The target is a GCN5-related N-acetyltransferase from Chloroflexota: MLRLIEPSYEYKQQFIEAIREFQLEGRHMEKDVQRLTADFTSFLAQLQAQQQRRSPYAVPSTDFWLVEHEEFIGRLSLRHELNDFLLKIGGHIGYEIRPSRRRQGYGKKMLALGLKEAHKIGLSRALVTCDENNIGSKKVIEANGGQFENATLVEGSPIRKLRYWIDLTEISWHEEG

The starting design is a 66-residue minibinder with three helices: MDEIYFIEIFVYRLLKRMRKSGAKMTYEERIKQAKKDLKKFHKKYPGSDLTLEELLELMDILQSNY

Predicted complex (target, then binder):
Amino acid sequence: MLRLIEPSYEYKQQFIEAIREFQLEGRHMEKDVQRLTADFTSFLAQLQAQQQRRSPYAVPSTDFWLVEHEEFIGRLSLRHELNDFLLKIGGHIGYEIRPSRRRQGYGKKMLALGLKEAHKIGLSRALVTCDENNIGSKKVIEANGGQFENATLVEGSPIRKLRYWIDLTEISWHEEG
Amino acid sequence: MDEIYFIEIFVYRLLKRMRKSGAKMTYEERIKQAKKDLKKFHKKYPGSDLTLEELLELMDILQSNY
């Protein structure tokens, strides 16, 4: 059964293996597998604390993990509000699928579950973005009702962000299954 | 407005640097470089209280897409 859960020690080994997969493609190089292994509890506590943190550079956010049986599939970050950086680039929802599980339909399902969580915290619409050359993410957003607003230049990057709004008040919220 | 655009450039450059040379550096070396870059940011914007934790989160946001 495919579920979004709050980060949990139960999936420690699977999550760390996913980080290794990302690092093989050059992503998440700022994460230290050795430190995650040695003190996963502190990492989980940090994720929990993000739900209550607000500063000029950070907003309250909730992390979720997409899991199926004993497998970690991907992660999703739900930002409860938008600062200037999130309004331009990051959106309300950021997500990623473990490299070995891409192109198997998990992205569409993960975003749908994340939008349910966004609706539960009271958002009437969610901003979701993707790189302009990321066809997979564009399809995932559009399949979930994304309405294109504009593309914006990320300073220093040759690639623009496509910005989509998803109206949460007009989606038929049905139970999975 | 100037600070927001500098943050975008700053975060993107740090991310690009980590992708290019990150496999050849230890975690300690990568964080040391990020701290060095953060000191440069604070010199440019002395009123800023951007933390290392917040910088790493901004990097994560730029990496978060499918």

The site includes a hydrophobic patch at target Phe85, Leu86 and Ile89, a loop carrying Tyr57, a charged loop from Arg27 to Asp32, and a loop from Val154 to Pro158. The binder's tail lies near target Gly94 and Tyr95. All structures and binding effects here are computed, not measured in a laboratory. Mutations are always in the binder, and each mutant is built on and compared with the incumbent, the best design so far.

## Mutant 1: positions 59 and 66

Methionine 59 goes to isoleucine and tyrosine 66 to serine. Met59 only grazes target Glu30, while Tyr66 lies against target Tyr95, Ile97, Arg102, Gly136, Ser137 and Val140 and hydrogen-bonds to the Arg103 backbone.

On this prediction, the pair makes binding stronger, and both mutations are carried forward. Ile59 and Ser66 hardly touch the target, but binder Asn65 gains a hydrogen bond to the backbone of target Thr129 and packs on Cys130. A smaller last residue may let the tail settle better, though neither mutation is tested alone.

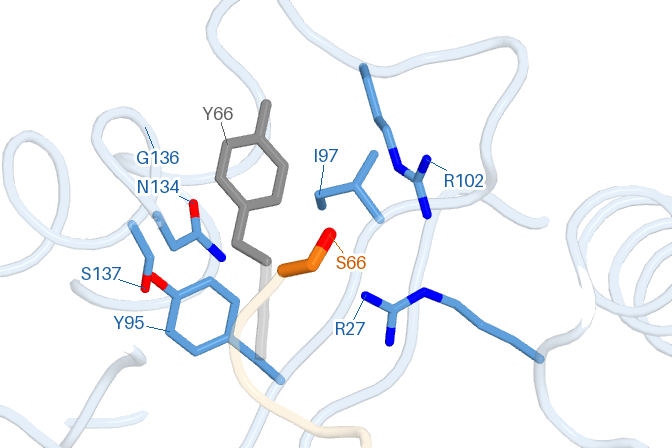
Tyrosine 66 to serine near target Arg27, Tyr95 and Asn134, with the old side chain gray, the new one orange and target residues blue. In every panel, a dashed line is a polar contact in that particular model; a bond that most other predictions lack is treated as absent in the text.

## Mutant 2: positions 12 and 54

Tyrosine 12 goes to phenylalanine and glutamate 54 to aspartate. Tyr12 rests on target Gly156 and Ser157, and Glu54 hydrogen-bonds to target Ser55 and touches Tyr57.

This mutant is predicted to bind much like the incumbent, which stays. Both new residues keep those contacts, Phe12 adding target Pro158 and Asp54 a salt bridge to target Arg53. Hydrogen bonds lost at binder Asp60 and Asn65 may offset the gains.

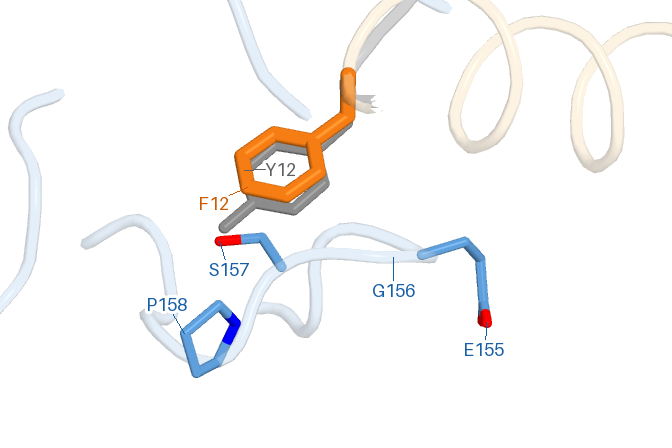
Tyrosine 12 to phenylalanine beside target Glu155 through Pro158.

## Mutant 3: positions 30 and 48

The mutations are arginine 30 to lysine and serine 48 to aspartate. Arg30 packs against target Met29 and hydrogen-bonds to its backbone, while Ser48 hydrogen-bonds to target Tyr57.

Computed binding is on par with the incumbent's, so neither is kept. Both replacements preserve these interactions, which probably explains the tolerance.

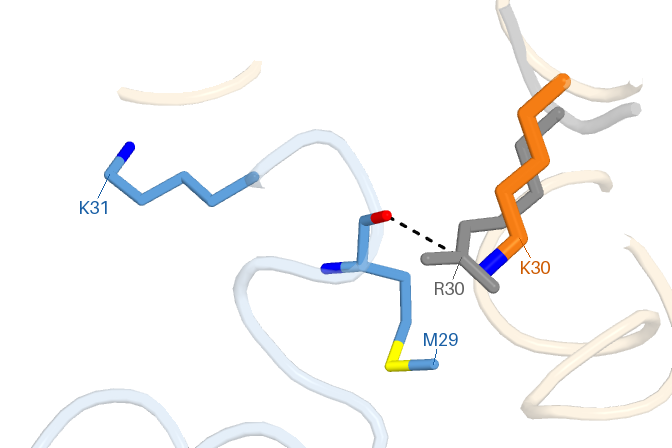
Arginine 30 to lysine with target Met29 and Lys31.

## Mutant 4: positions 57 and 66

Glutamate 57 goes to isoleucine and serine 66 to glutamine. Glu57 hydrogen-bonds to target Gln50 and forms a salt bridge with Arg53, while Ser66 just brushes target Arg27 and Asn134.

As modelled, the pair makes little difference to binding and is dropped. Ile57 merely packs on target Arg53, whereas Gln66 hydrogen-bonds to target Arg27 and, through its backbone, Asn134. Polar contacts gained at the tail may balance those lost on helix 3.

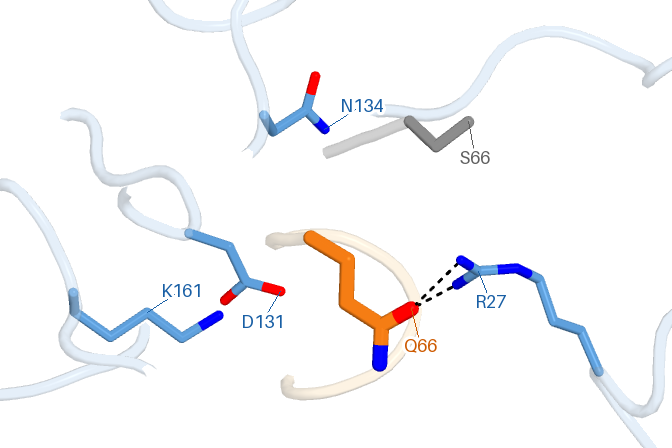
Serine 66 to glutamine near target Arg27, Asp131 and Asn134, with the old binder laid onto the new pose.

## Mutant 5: positions 27 and 60

Tyrosine 27 goes to isoleucine and aspartate 60 to glycine. Tyr27, on helix 2, lies across target Glu30, Lys31 and Asp32. Asp60 forms salt bridges with target Lys31 and Arg75 and a hydrogen bond with His28, but sits close to the like charges of Glu30 and Glu96.

The mutant is expected to bind about as tightly as the incumbent, which remains. Ile27 covers the same stretch of loop, and Gly60 makes no steady contact. Relief from repulsion may compensate for the missing salt bridges.

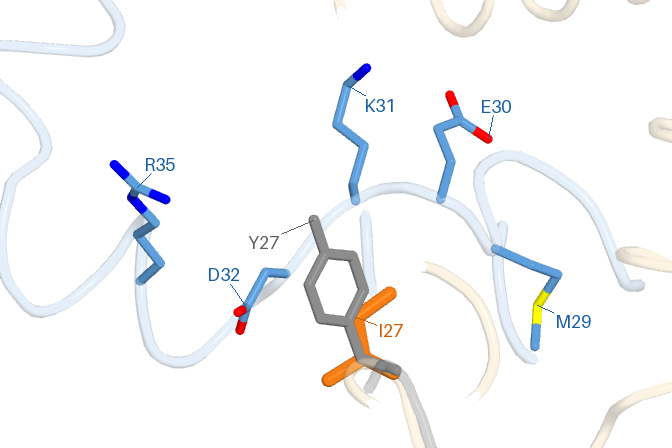
Tyrosine 27 to isoleucine with target Glu30, Lys31 and Asp32.

## Mutant 6: positions 3 and 65

The mutations are glutamate 3 to aspartate and asparagine 65 to threonine. Glu3 hydrogen-bonds to target Tyr57, and Asn65 makes backbone-mediated hydrogen bonds with target Tyr95, Thr129 and Asn134.

Predicted binding is level with the incumbent's, and neither is adopted. The shorter Asp3 loses steady contact, while Thr65 instead touches target Gly90 and hydrogen-bonds to Lys161. The tail seems to have more than one workable arrangement.

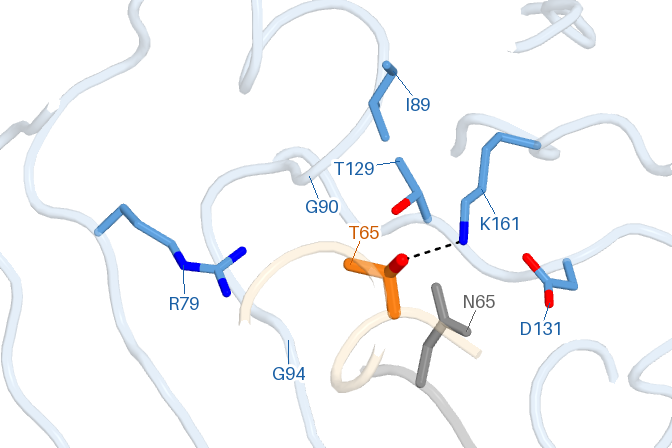
Asparagine 65 to threonine near target Gly90, Thr129 and Lys161.

## Mutant 7: positions 19 and 50

Arginine 19 goes to glutamine and leucine 50 to tyrosine. Arg19 sits near the like charge of target Arg27, and Leu50, in a binder loop, packs against target Tyr57.

On this prediction, the pair leaves binding about the same, and the incumbent stands. Gln19 removes the repulsion and Tyr50 still meets target Tyr57. That ring gains a hydrogen bond from binder Asp49 but loses contacts from Glu3, Ile7 and Ser48, so the effects may cancel.

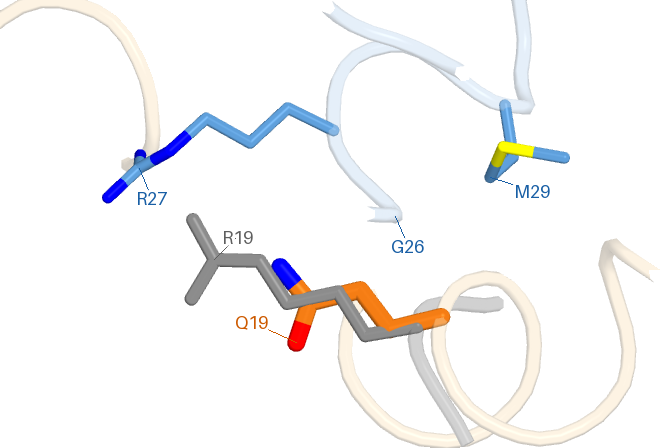
Arginine 19 to glutamine with target Gly26, Arg27 and Met29.

## Mutant 8: positions 50 and 65

Leucine 50 goes to tryptophan and asparagine 65 to phenylalanine. Leu50 touches target Tyr57, and Asn65 ties the tail to target Tyr95, Thr129, Cys130 and Asn134.

This mutant is predicted to bind far more loosely and is discarded. Trp50 stays on target Tyr57. Phe65 keeps its main-chain hydrogen bonds but loses the bond to the target Thr129 backbone, and binder Glu8 leaves target Phe85. Since Tyr50 and Thr65 are tolerated in other mutants, excess bulk at either site is a plausible cause, but the contacts do not explain so large a drop.

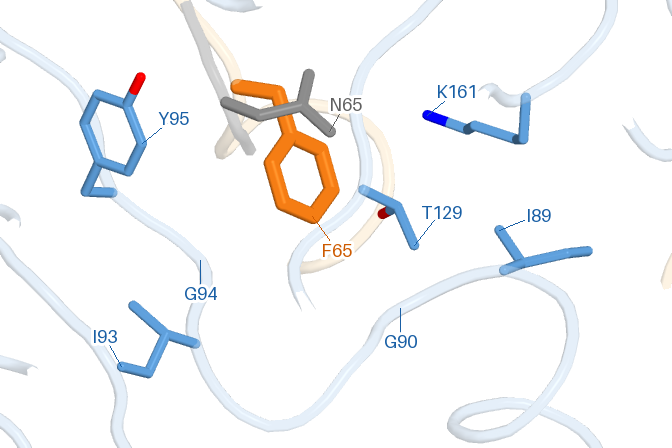
Asparagine 65 to phenylalanine near target Gly94, Tyr95 and Thr129.

## Mutant 9: positions 8 and 61

The mutations are glutamate 8 to lysine and isoleucine 61 to histidine. Glu8 forms a salt bridge with target Lys88 and lies against Phe85 and Ile89. Ile61 packs on target Arg79, Phe85 and Leu86.

Computed binding is weaker than the incumbent's, so both are dropped. Lys8 retains only target Phe85, and His61 only a backbone hydrogen bond to target Arg79. Reversing the charge near a lysine and putting a polar ring at a hydrophobic patch could each contribute.

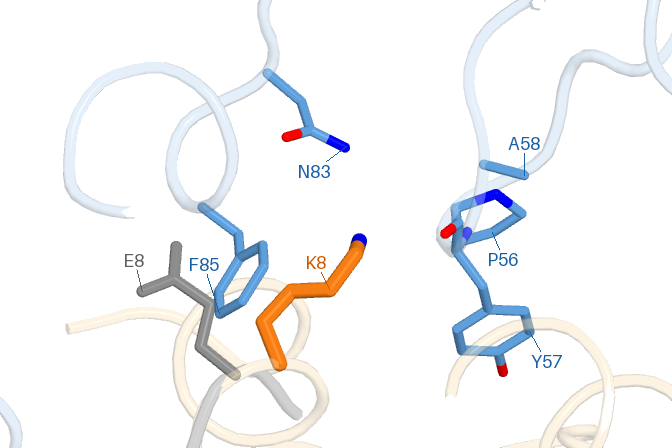
Glutamate 8 to lysine with target Tyr57, Asn83 and Phe85, the old binder laid onto the new pose.

## Mutant 10: positions 60 and 66

Aspartate 60 goes to glutamate and serine 66 to alanine. Asp60 pairs with target Lys31 and Arg75 and hydrogen-bonds to His28, while Ser66 has little contact.

As modelled, the pair makes binding no different overall and is not kept. Glu60 loses the hydrogen bond but holds both salt bridges, and the Ala66 backbone bonds to target Asn134. Keeping one residue acidic and the other small probably disturbs little.

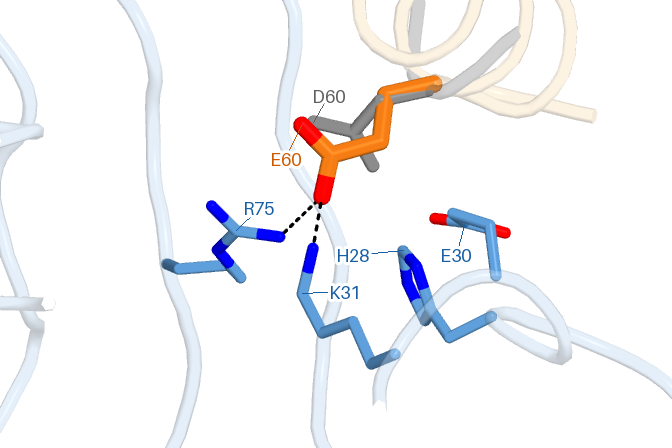
Aspartate 60 to glutamate among target His28, Glu30, Lys31 and Arg75.

## Mutant 11: positions 7 and 61

Isoleucine 7 goes to methionine and isoleucine 61 to tyrosine. Ile7 touches target Tyr57, and Ile61 sits on target Arg79, Phe85 and Leu86.

The mutant is expected to bind much like the incumbent, which stays. Met7 additionally reaches target Phe85, and Tyr61 keeps isoleucine's partners. Unlike histidine, tyrosine preserves the packing, suggesting that a ring fits here if it offers enough hydrophobic surface.

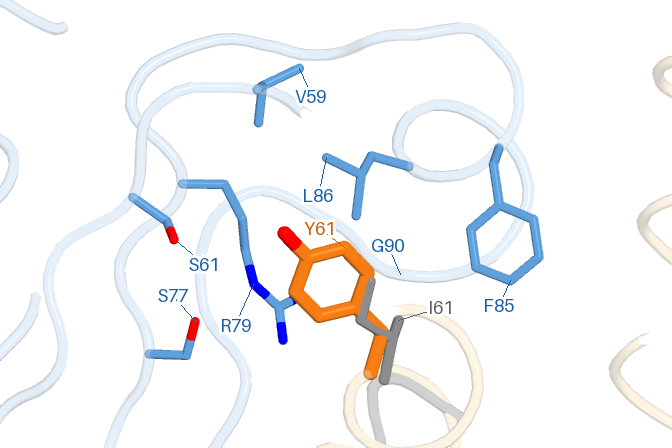
Isoleucine 61 to tyrosine with target Arg79, Phe85 and Leu86.

## Mutant 12: positions 27 and 62

The mutations are tyrosine 27 to phenylalanine and leucine 62 to tryptophan. Tyr27 covers target Glu30 through Asp32, while Leu62, on helix 3, scarcely reaches target Ile89 and Lys161.

Predicted binding is stronger than the incumbent's, and both mutations are carried forward. Phe27 keeps the same partners. Trp62 packs against target Phe85, Ile89, Val154 and Lys161, and its backbone hydrogen-bonds to that lysine. Binder Val11 also meets target Phe85. The large ring plausibly fills space that leucine leaves open, although its effect is not separated from that of Phe27.

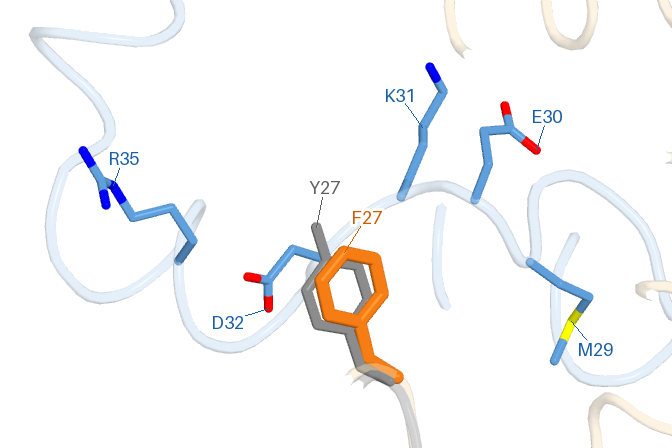
Tyrosine 27 to phenylalanine with target Glu30, Lys31 and Asp32.

## Mutant 13: positions 27 and 58

Phenylalanine 27 goes to histidine and leucine 58 to isoleucine. Phe27 spans target Glu30 through Asp32, and Leu58 rests on target Phe85.

On this prediction, the pair makes binding far weaker, and it is discarded. His27 touches only target Asp32. Ile58 still meets target Phe85, but binder Glu8 and Val11 no longer do. The more polar histidine may cover the loop poorly, or the beta-branched isoleucine may shift the helices.

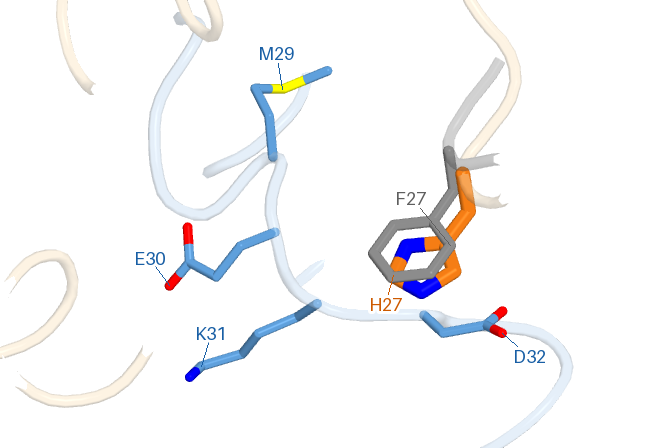
Phenylalanine 27 to histidine beside target Met29 through Asp32.

## Mutant 14: positions 62 and 63

Tryptophan 62 goes to phenylalanine and glutamine 63 to arginine. Trp62 sits among target Phe85, Ile89, Val154 and Lys161, and Gln63 hydrogen-bonds to target His28 and Glu30.

This mutant is predicted to bind about as tightly as the incumbent and is not adopted. Phe62 reproduces tryptophan's contacts, so a smaller aromatic ring appears sufficient. Arg63 hydrogen-bonds instead to the backbone of target Glu25 and lies against Arg27 despite their like charges.

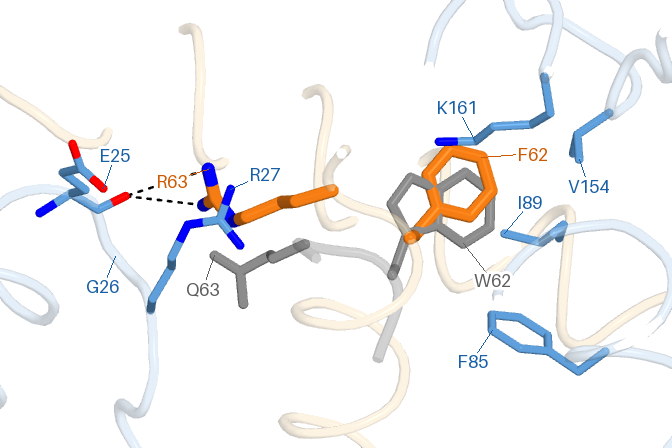
Tryptophan 62 to phenylalanine and glutamine 63 to arginine, with target Glu25, Arg27, Phe85, Ile89, Val154 and Lys161.

## Mutant 15: positions 27 and 50

The mutations are phenylalanine 27 to aspartate and leucine 50 to asparagine. Phe27 lies on target Glu30 through Asp32, and Leu50 on target Tyr57.

Computed binding is far weaker than the incumbent's, and both are dropped. The modelled complex is too uncertain for contacts to be read. Aspartate could be repelled by target Glu30 and Asp32, and both mutations remove hydrophobic surface, but these explanations rest on chemistry alone.

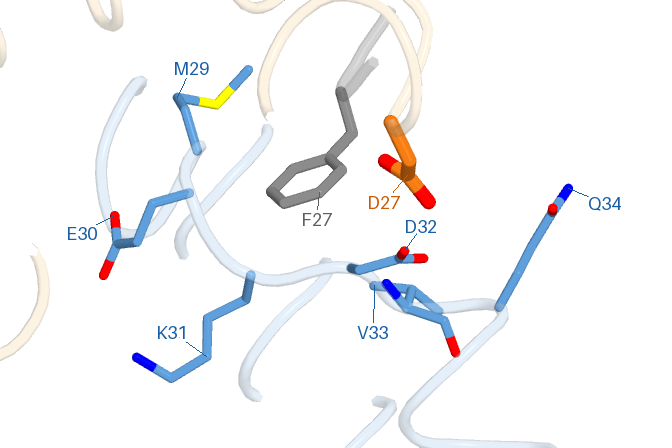
Phenylalanine 27 to aspartate with target Met29 through Gln34.

## Mutant 16: positions 5 and 12

Tyrosine 5 goes to arginine and tyrosine 12 to valine. Both are on helix 1, where Tyr5 hydrogen-bonds to target Glu155 and Tyr12 lies along target Gly156 through Pro158.

As modelled, the pair leaves binding about the same, and the incumbent stays. Arg5 only skims target Glu155, without a salt bridge. Val12 packs on target Val154, Gly156 and Ser157, suggesting that this loop does not need an aromatic partner.

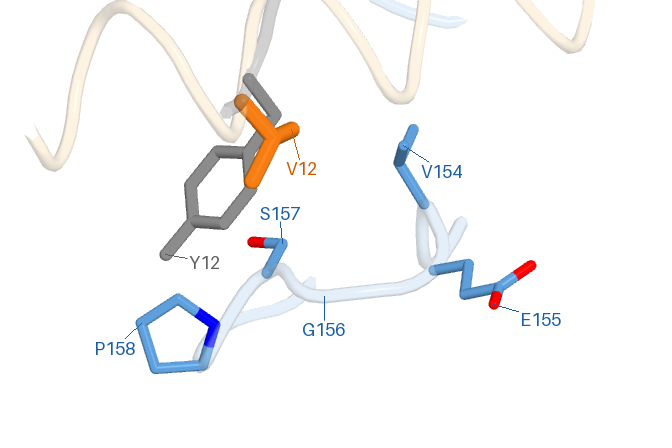
Tyrosine 12 to valine beside target Val154 through Pro158.

## The final design

The best design is mutant 12, which has a confidently modelled interface and is predicted to bind far better than the start. It carries tyrosine 27 to phenylalanine, methionine 59 to isoleucine, leucine 62 to tryptophan and tyrosine 66 to serine.

Its sequence is: MDEIYFIEIFVYRLLKRMRKSGAKMTFEERIKQAKKDLKKFHKKYPGSDLTLEELLELIDIWQSNS

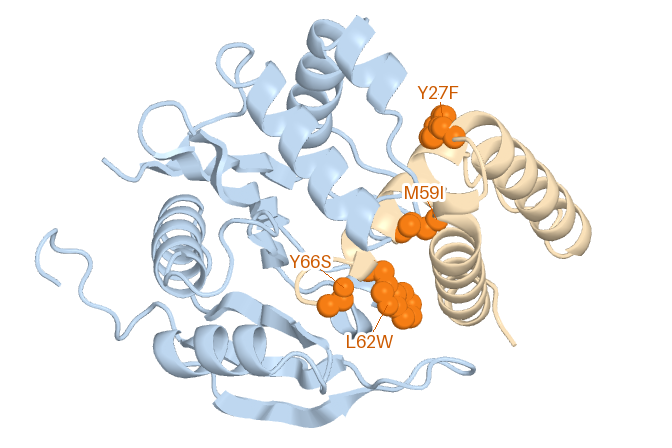
The final complex, with the target pale blue, the binder pale orange and side chains that differ from the start as orange spheres.

## What the target wants

Because the mutations come in pairs, preferences at single positions are inferences. The predictions favor hydrophobic cover around target Phe85, supplied by an aromatic residue at binder position 62, isoleucine or tyrosine at 61, and leucine at 58. Binder Glu8 borders this patch and pairs with target Lys88.

They also favor phenylalanine, tyrosine or isoleucine at binder position 27, lying across target Glu30 through Asp32, and leucine or tyrosine at binder position 50, against target Tyr57. The binder's tail does well with asparagine or threonine at 65 and serine, alanine or glutamine at 66. The salt bridges from binder positions 57 and 60 each appear replaceable.

The binder changes to avoid, on these predictions, are histidine or aspartate at 27, lysine at 8 with histidine at 61, and bulky rings at 50 and 65 together. Isoleucine at 58 and asparagine at 50 are also suspect, since each appears only in a mutant predicted to bind far more weakly.